# Nanobody design against a bacterial glycosyltransferase family 1 protein

Target, a glycosyltransferase family 1 protein (possibly one domain of it): MRRRFMVCVDNRGYESSLEIRKLYEVLIDRVVEKHHQVRVIDESGEDYLYPEKFFAPVRLPHVTKEKLELMSA

Starting nanobody, numbered sequentially along the chain: EVQLVESGGGVVQPGGSLRLSCAASGFTVDDYSMYWYRQAAGIERELIARITVVGRIAYVDSVKGRFTISRDNSENTMYLQMNSLRAEDTGLYYCAKREPGGPPDPSNFIWGQGTLVTVSS

Here is the predicted structure of the unmutated complex.
Amino acid sequence: MRRRFMVCVDNRGYESSLEIRKLYEVLIDRVVEKHHQVRVIDESGEDYLYPEKFFAPVRLPHVTKEKLELMSA
Amino acid sequence: EVQLVESGGGVVQPGGSLRLSCAASGFTVDDYSMYWYRQAAGIERELIARITVVGRIAYVDSVKGRFTISRDNSENTMYLQMNSLRAEDTGLYYCAKREPGGPPDPSNFIWGQGTLVTVSS
């Protein structure tokens, strides 16, 4: 499943699972995106659905994205 | 519709090996976290192995080094390779799939029917 990075900008109600200003891997899932949700690998290490509005897109330099992907392996 | 069908159970001597299969339909095995549980007589089901959507694997201590979880996207099947089997490994083995949108409650998982593993001399 394809992955991208997004930054958490809101964690109300999920403070043990998400940290504001931290990058998270987001699994690209078109079905859940139609319902305004995103599939996120959160602090538990498993994927859960979160409101789309809790996250903002981020542009990462190529080398930064590669290093982050290695850390999540 | 989502279904899981376990197979590969049987009778084996201590020290032997078995490979369990969990054939999936209605979803792609690589797109979800998936689990192996086992249930011995008179005991609640216990988690023994997990593989996350990104391929991270965890085992309960009692099976580490003996059991290996894997999946094959081309066959849409998850596997459990069980080596060095012991009498305490006897039980009914289930595979399970978690829904990302549901609570993290095993009662809400999608379960297979189970496959029986008997380890006896």
């Amino acid at each position: 499943m394809r992955r991208r990075f997004m930054v958490c900008v809101d964690n109300r109600g999920y403070e043990s699972s998400l940290e504001i200003r931290k990058l998270y891997e987001v699994l690209i899932d078109r079905v859940v995106e139609k319902h305004h949700q995103v599939r996120v690998i959160d602090e538990s290490g498993e994927d859960y659905l979160y409101p789309e509005k809790f996250f903002a897109p981020v542009r990462l330099p190529h080398v930064t994205k590669e290093k982050l992907e290695l850390m999540s392996a | 519709e989502v279904q899981l069908v376990e197979s590969g159970g049987g009778v084996v001597q201590p020290g032997g090996s078995l490979r369990l299969s969990c054939a999936a339909s209605g979803f792609t095995v690589d797109d979800y976290s998936m689990y192996w549980y086992r249930q011995a007589a008179g005991i609640e089901r216990e988690l023994i192995a997990r593989i996350t959507v990104v391929g991270r694997i965890a085992y309960v201590d009692s099976v580490k080094g003996r059991f290996t979880i894997s999946r094959d996207n081309s066959e849409n099947t998850m596997y459990l390779q069980m080596n060095s089997l012991r009498a305490e490994d006897t039980g009914l083995y289930y595979c399970a799939k978690r829904e990302p949108g549901g609570p993290p409650d095993p009662s809400n998982f999608i379960w297979g029917q189970g496959t029986l593993v008997t380890v006896s001399s």

All structures and outcomes here were computed from models of the binding interface, not measured.

## Variant 1

Changing the nanobody's serine 33 to arginine, valine 54 to tyrosine and proline 100 to histidine was predicted to impair binding severely. Ser33 had hydrogen-bonded to target Asp47, Val54 had rested against target Arg3 and Ile41, and Pro100 against target Arg39 and Leu49. The variant could not be placed reliably, so crowding by the three larger side chains is only a possible cause. The starting design remained the current lead.

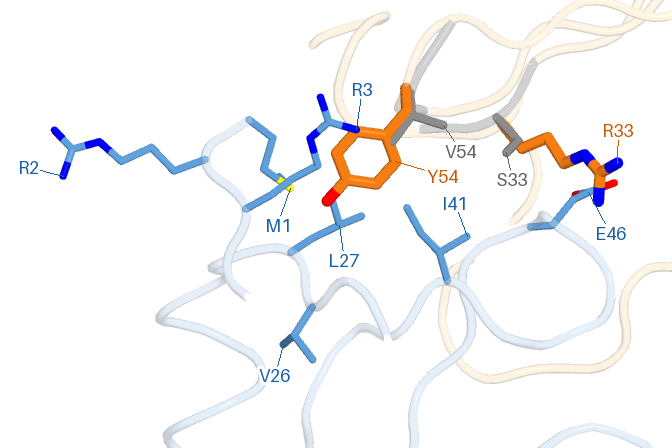
Serine 33 to arginine and valine 54 to tyrosine on the earlier pose, with old side chains gray, new ones orange, and target residues including Arg3, Ile41 and Glu46 blue. Throughout, dashed lines are the polar contacts of just the one model drawn; the text goes by what most predictions agree on, which may be fewer bonds.

## Variant 2

With valine 53 to proline and valine 54 to threonine, predicted affinity decreased sharply. These CDR2 valines had covered target Leu27, Asp47, Arg3 and Ile41. No dependable complex emerged; proline may have distorted the loop, or threonine's hydroxyl may have suited the partly hydrophobic patch poorly.

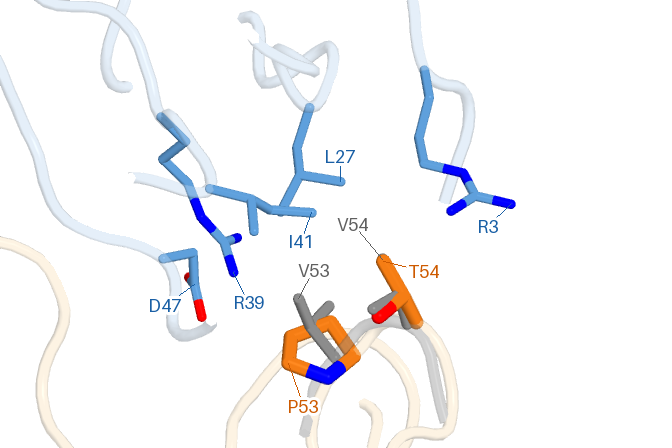
Valine 53 to proline and valine 54 to threonine on the earlier pose, near target Arg3, Leu27 and Ile41.

## Variant 3

Valine 29 to isoleucine and tyrosine 35 to lysine were predicted to improve binding. Neither residue at 29 made a lasting target contact. Tyr35 had hydrogen-bonded to target Glu46, whereas Lys35 formed a salt bridge with it. Binder Arg98 and Pro100 also gained packing against target Glu46 and Asp47, respectively. An extra positive charge beside this acidic pair is the likeliest explanation, although the changes were not tested separately. This variant became the current lead.

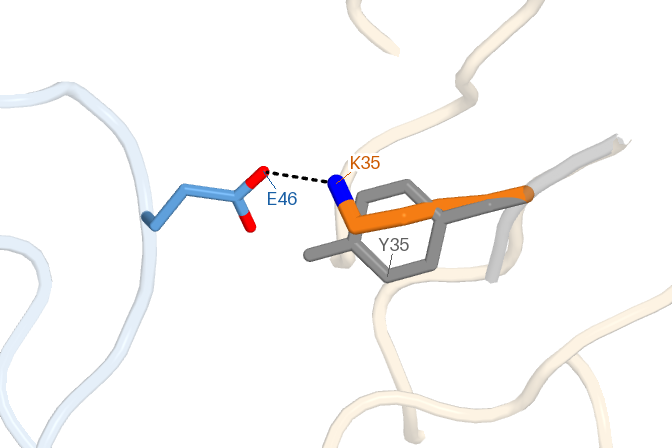
Tyrosine 35 to lysine beside target Glu46.

## Variant 4

In CDR3, glycine 101 to glutamate, proline 104 to leucine and serine 107 to proline increased predicted affinity. Gly101 had only grazed target Leu49, while Glu101 made a backbone-to-backbone hydrogen bond with it. Position 104 switched from target Tyr48 to Tyr14, and the unchanged Pro103 settled against target Tyr14, Tyr48 and Tyr50. Position 107 stayed off the interface.

Binder Arg56 lost a hydrogen bond and Arg98 some packing, but a closer fit of the loop to the tyrosines may have outweighed this. All three changes were carried forward.

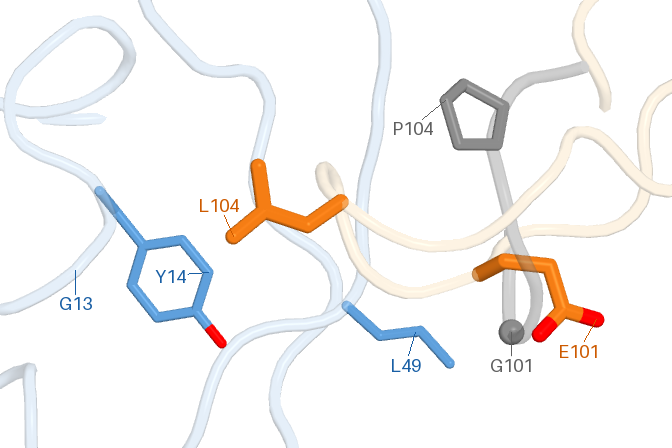
Proline 104 to leucine and glycine 101 to glutamate near target Gly13, Tyr14 and Leu49, with the old binder on the new pose.

## Variant 5

Arginine 56 to proline, proline 100 to glycine and glycine 102 to arginine were predicted to weaken binding greatly. Pro100 had lain against target Arg39 and Leu49, while the other two residues made only marginal contact. The variant had no reliable placement. Each change added or removed a proline or glycine, so altered loop shapes are a plausible cause.

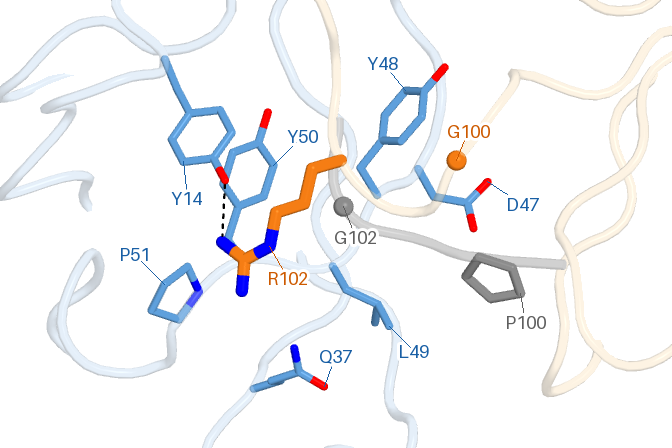
Glycine 102 to arginine and proline 100 to glycine near target Tyr14, Tyr48 and Leu49.

## Variant 6

Predicted affinity fell steeply with arginine 50 to histidine, glutamate 101 to tryptophan and proline 103 to leucine. His50 scarcely reached target Glu46, Arg50's former salt-bridge partner. Trp101 traded the backbone bond with target Leu49 for one to Arg39 and packing on Tyr48. Leu103 left the three target tyrosines for target His35, and binder Leu104 lost target Tyr14. The new contacts apparently could not replace the charge pair and the tyrosine packing.

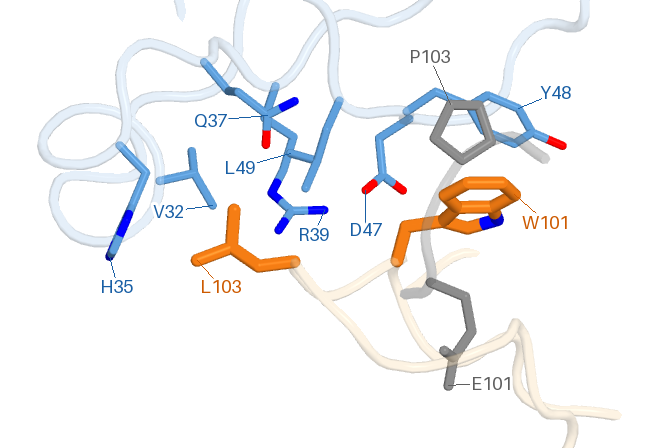
Proline 103 to leucine and glutamate 101 to tryptophan near target His35, Arg39 and Tyr48, with the old binder on the new pose.

## Variant 7

Arginine 50 to asparagine, arginine 98 to histidine and proline 103 to tyrosine were predicted to impair binding. Asn50 kept only a hydrogen bond to target Glu46, and His98 lost the arginine's salt bridges to target Glu46 and Asp47. Tyr103 retained all three target tyrosines, adding contact with Ser17 and a hydrogen bond to Ser16. This suggests that the salt bridges mattered more than the extra contacts.

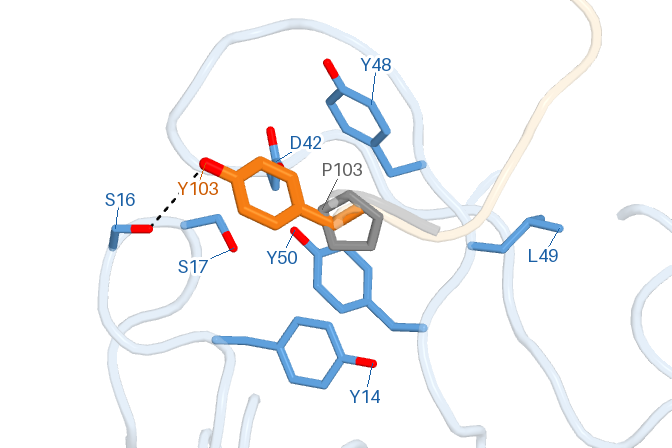
Proline 103 to tyrosine among target Tyr14, Ser16, Ser17, Tyr48 and Tyr50.

## Variant 8

Serine 33 to asparagine and threonine 52 to histidine decreased predicted affinity. In the current lead, Ser33 hydrogen-bonded to target Glu46; Asn33 bonded to Asp47 instead. Thr52 had made little contact, whereas His52 met target Ile41 and also bonded to Asp47. However, binder Lys35 lost its salt bridge to Glu46 and Arg98 its bridge to Asp47, so the new residues may have disturbed the network around these acids.

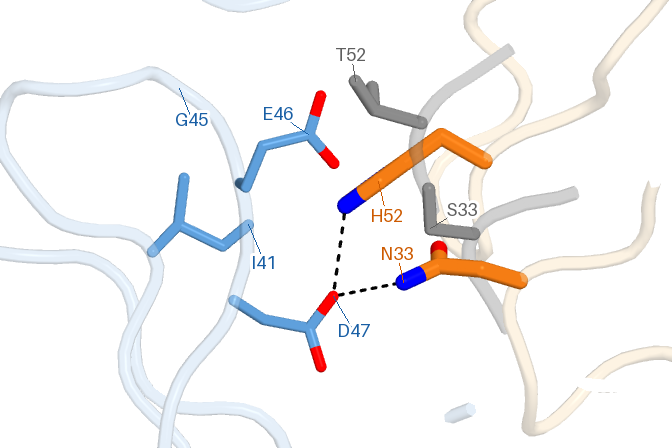
Threonine 52 to histidine and serine 33 to asparagine near target Ile41, Glu46 and Asp47.

## Variant 9

Arginine 98 to histidine with glycine 102 to tryptophan was predicted to weaken binding. His98 leaned on target Tyr48 but lacked the bridges to Glu46 and Asp47, probably the main cost. Despite its size, Trp102 only skimmed the target, as glycine had. Binder Pro100 and Leu104 also lost their packing on target Leu49 and Tyr14, respectively.

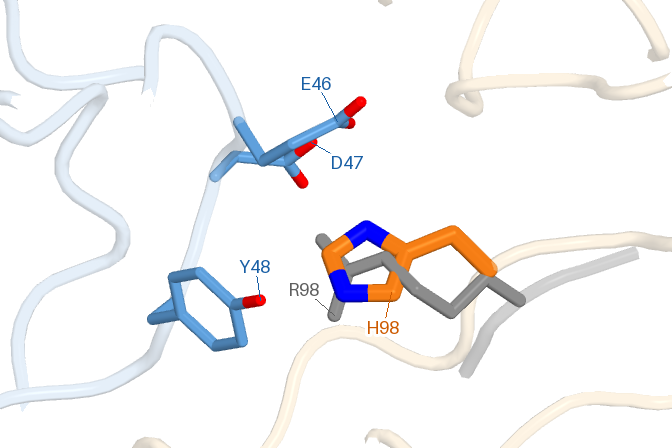
Arginine 98 to histidine beside target Glu46, Asp47 and Tyr48.

## Variant 10

Tyrosine 32 to aspartate, serine 33 to tyrosine and valine 53 to histidine greatly decreased predicted affinity. The original residues had contacted target Arg39, Glu46 and Leu27, in that order. The new model was too uncertain to assign contacts, though rings may have been too bulky at 33 and 53.

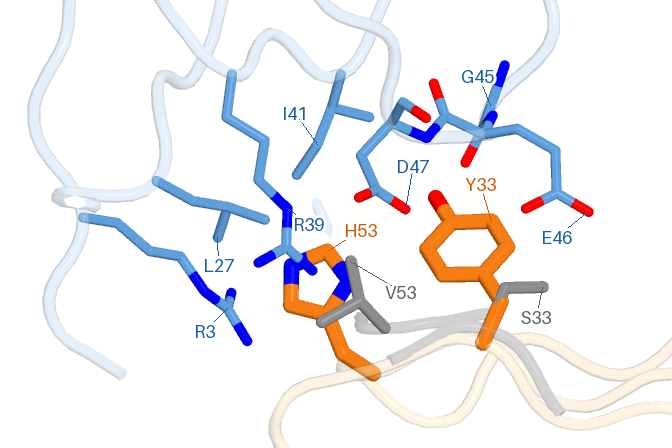
Valine 53 to histidine and serine 33 to tyrosine on the earlier pose, near target Leu27, Glu46 and Asp47.

## Variant 11

Proline 100 to phenylalanine and glutamate 101 to methionine were predicted to impair binding. Phe100 kept proline's contacts with target Arg39 and Leu49 and added Val32. Met101 preserved the backbone bond to target Leu49 and reached Tyr48. Only binder Asp31's hydrogen bond to the target Met1 backbone was lost, so the contacts do not readily explain the result.

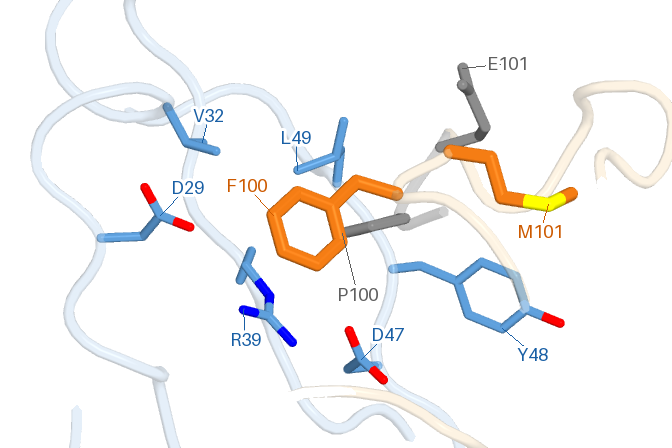
Proline 100 to phenylalanine and glutamate 101 to methionine near target Val32, Arg39, Tyr48 and Leu49.

## Variant 12

Threonine 52 to asparagine, proline 100 to serine and phenylalanine 109 to tyrosine were predicted to strengthen binding. Asn52 turned a glancing contact into a hydrogen bond with the target Gly45 backbone. Ser100 gave up proline's packing and only brushed target Tyr48, and position 109 had no steady contact before or after.

Elsewhere, binder Arg56 gained a salt bridge to target Glu25 and a hydrogen bond to the Glu69 backbone, though it also approached the like-charged target Arg3. Binder Glu101 now formed a salt bridge with target Arg39, while binder Asp31 lost two hydrogen bonds. The benefit may have come from this wider rearrangement and cannot be assigned to one change. This variant became the current lead.

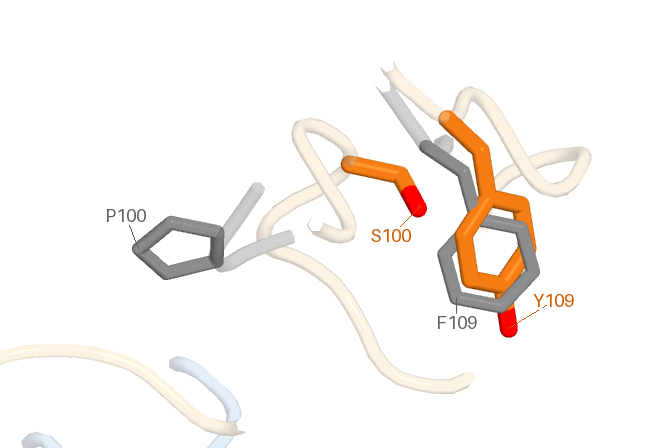
Proline 100 to serine and phenylalanine 109 to tyrosine, with the old binder on the new pose and no target residue near enough to draw.

## Variant 13

With glutamate 101 to phenylalanine and glycine 102 to tryptophan, predicted affinity decreased. Phe101 kept the backbone bond and packing with target Leu49 but could not form the salt bridge to Arg39. Trp102 lay against target Gln37 and Leu49, where glycine had made little contact. That added packing seemingly did not repay the lost charge pair.

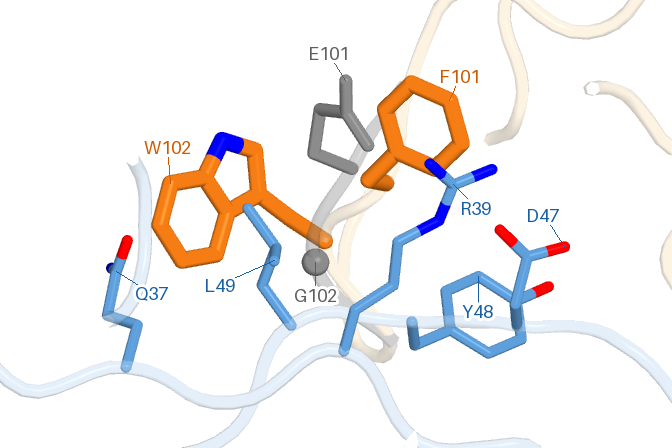
Glutamate 101 to phenylalanine and glycine 102 to tryptophan near target Gln37, Arg39 and Leu49.

## Variant 14

Serine 33 to histidine, arginine 98 to phenylalanine and glutamate 101 to isoleucine were predicted to impair binding severely. Ser33 had hydrogen-bonded to target Glu46, and the two charged residues had supplied salt bridges to target Glu46, Asp47 and Arg39. No trustworthy pose was found, perhaps because so much polar pairing was removed at once.

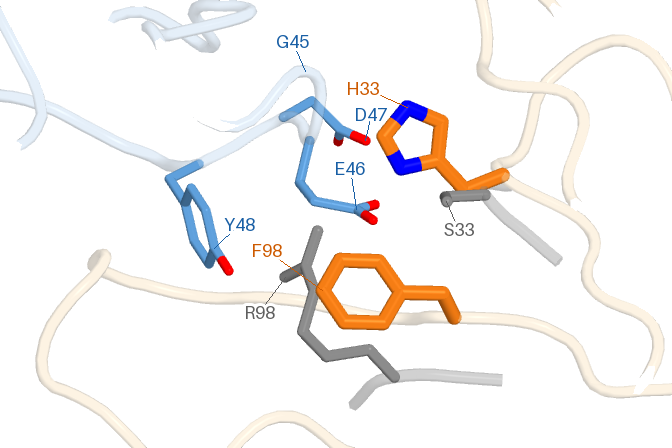
Arginine 98 to phenylalanine and serine 33 to histidine near target Glu46, Asp47 and Tyr48.

## Variant 15

Lysine 35 to tyrosine, serine 100 to proline and glutamate 101 to glycine, all returns to starting residues, were predicted to weaken binding. Tyr35 reduced the salt bridge with target Glu46 to a hydrogen bond. Gly101 kept the backbone bond to target Leu49 but lost the bridge to Arg39. Pro100 regained its packing and binder Asp31 its hydrogen bonds, while binder Arg56 lost target Glu25 and Glu69. The three missing salt bridges plausibly outweighed what was restored.

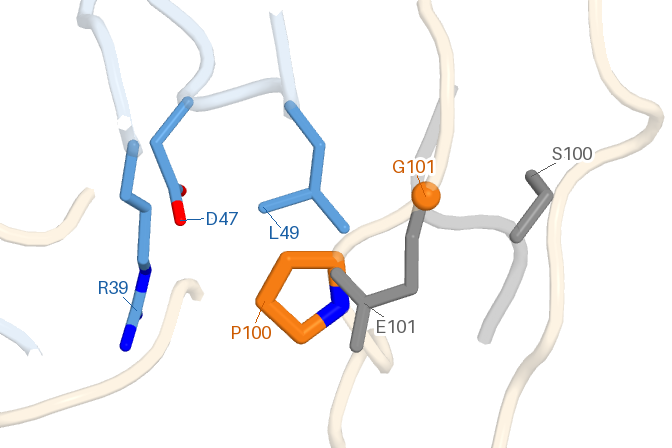
Glutamate 101 to glycine and serine 100 to proline near target Arg39, Asp47 and Leu49.

## Variant 16

Valine 54 to methionine, arginine 56 to aspartate and glycine 102 to valine sharply decreased predicted affinity. Met54 extended valine's packing to target Met1 and Leu27, and position 102 remained peripheral. Asp56 lost the arginine's bonds to target Glu25 and Glu69, as might be expected of a shorter, oppositely charged side chain. Binder Val53 and Leu104 also lost packing, and Glu101 came near the like-charged target Asp47.

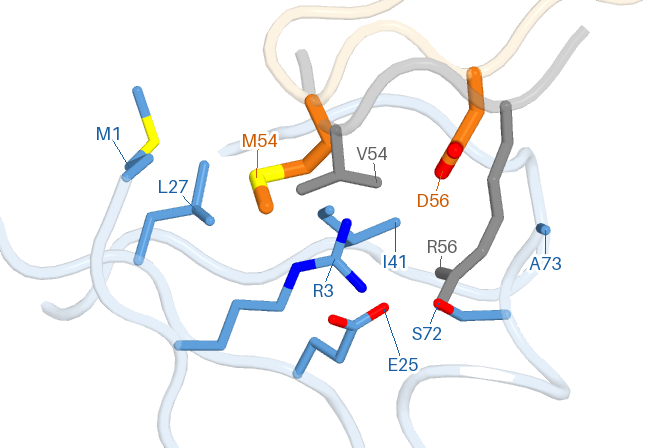
Arginine 56 to aspartate and valine 54 to methionine near target Arg3, Glu25, Leu27 and Ile41.

## Variant 17

Arginine 50 to lysine, asparagine 52 to glutamine and leucine 104 to tryptophan were predicted to weaken binding greatly. Arg50 had engaged target Glu46 and the Ser44 backbone, Asn52 the target Gly45 backbone, and Leu104 target Tyr14. The variant's placement was unresolved. The first two changes preserved chemistry but altered reach, so either hydrogen-bond geometry or tryptophan's bulk could have been responsible.

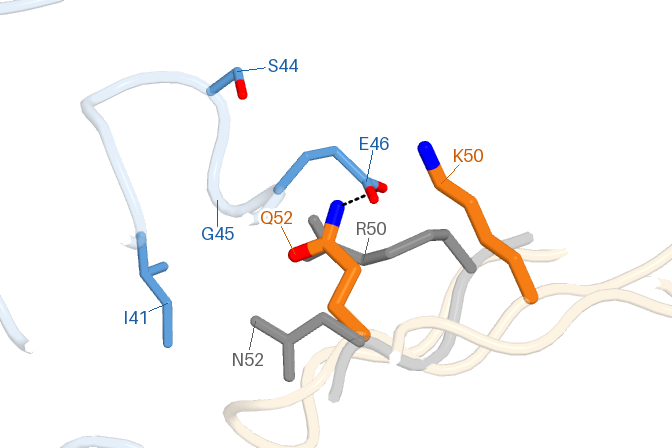
Arginine 50 to lysine and asparagine 52 to glutamine near target Ser44, Gly45 and Glu46.

## Variant 18

After valine 53 to leucine, arginine 98 to leucine and proline 103 to phenylalanine, predicted affinity decreased steeply. Val53 had sat against target Leu27, Ile41 and Asp47, Arg98 had bridged the acidic pair, and Pro103 had met the three tyrosines. No reliable complex was obtained; the lost charge and the larger side chains at 53 and 103 could each have contributed.

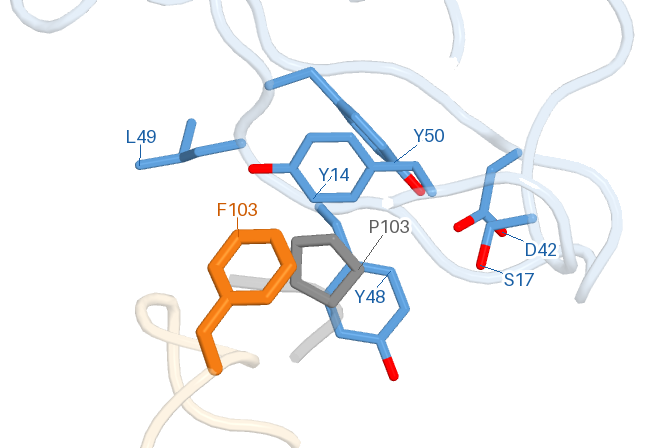
Proline 103 to phenylalanine on the earlier pose, among target Tyr14, Tyr48 and Tyr50.

## Variant 19

Arginine 98 to tyrosine and serine 100 to aspartate were predicted to impair binding. Tyr98 touched target Glu46 and Tyr48 and hydrogen-bonded to the latter, but both of arginine's salt bridges were gone. Asp100 made more contact than serine, packing against target Tyr48 and bonding through its backbone to Arg39, yet binder Glu101 lost its bridge to Arg39. Again, neutral contacts appeared to be poor substitutes for charge pairs.

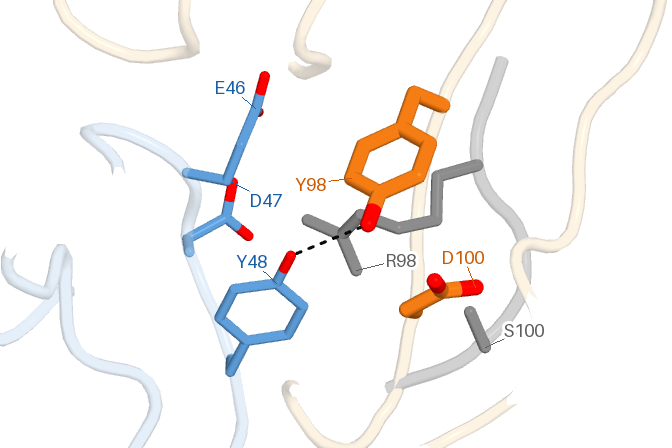
Arginine 98 to tyrosine and serine 100 to aspartate near target Glu46, Asp47 and Tyr48.

## Final design and target preferences

Variant 12 was the best design overall, with predicted binding far stronger than at the start. It carried Ile29 and Lys35 from variant 3, Glu101, Leu104 and Pro107 from variant 4, and its own Asn52, Ser100 and Tyr109.

Final sequence: EVQLVESGGGVVQPGGSLRLSCAASGFTIDDYSMKWYRQAAGIERELIARINVVGRIAYVDSVKGRFTISRDNSENTMYLQMNSLRAEDTGLYYCAKRESEGPLDPPNYIWGQGTLVTVSS

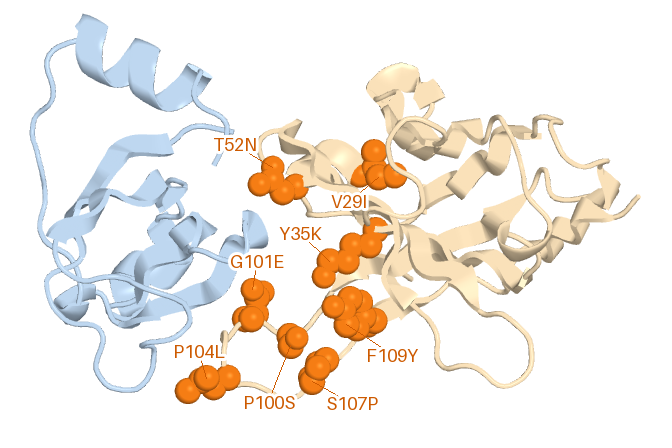
The whole final complex, with the target pale blue, the binder pale orange and side chains that differ from the start as orange spheres.

Every variant combined changes, so preferences at single positions are inferences. Above all, the predictions favor positive charge around target Glu46 and Asp47, supplied by binder Lys35, Arg50 and Arg98, with small polar Ser33 and Asn52 alongside. They also favor two further charge pairs: binder Arg56 with target Glu25, and binder Glu101 with target Arg39, backed by a main-chain bond to target Leu49. For packing, they favor modest nonpolar side chains, with Val53 and Val54 over the target's Leu27 and Ile41 patch, and Pro103 and Leu104 at its tyrosine cluster.

The predictions disfavored every variant that replaced binder Arg50, Arg56, Arg98 or either CDR2 valine, or that enlarged Ser33, Gly102 or Pro103. They argue particularly against giving up a salt bridge to gain aromatic packing.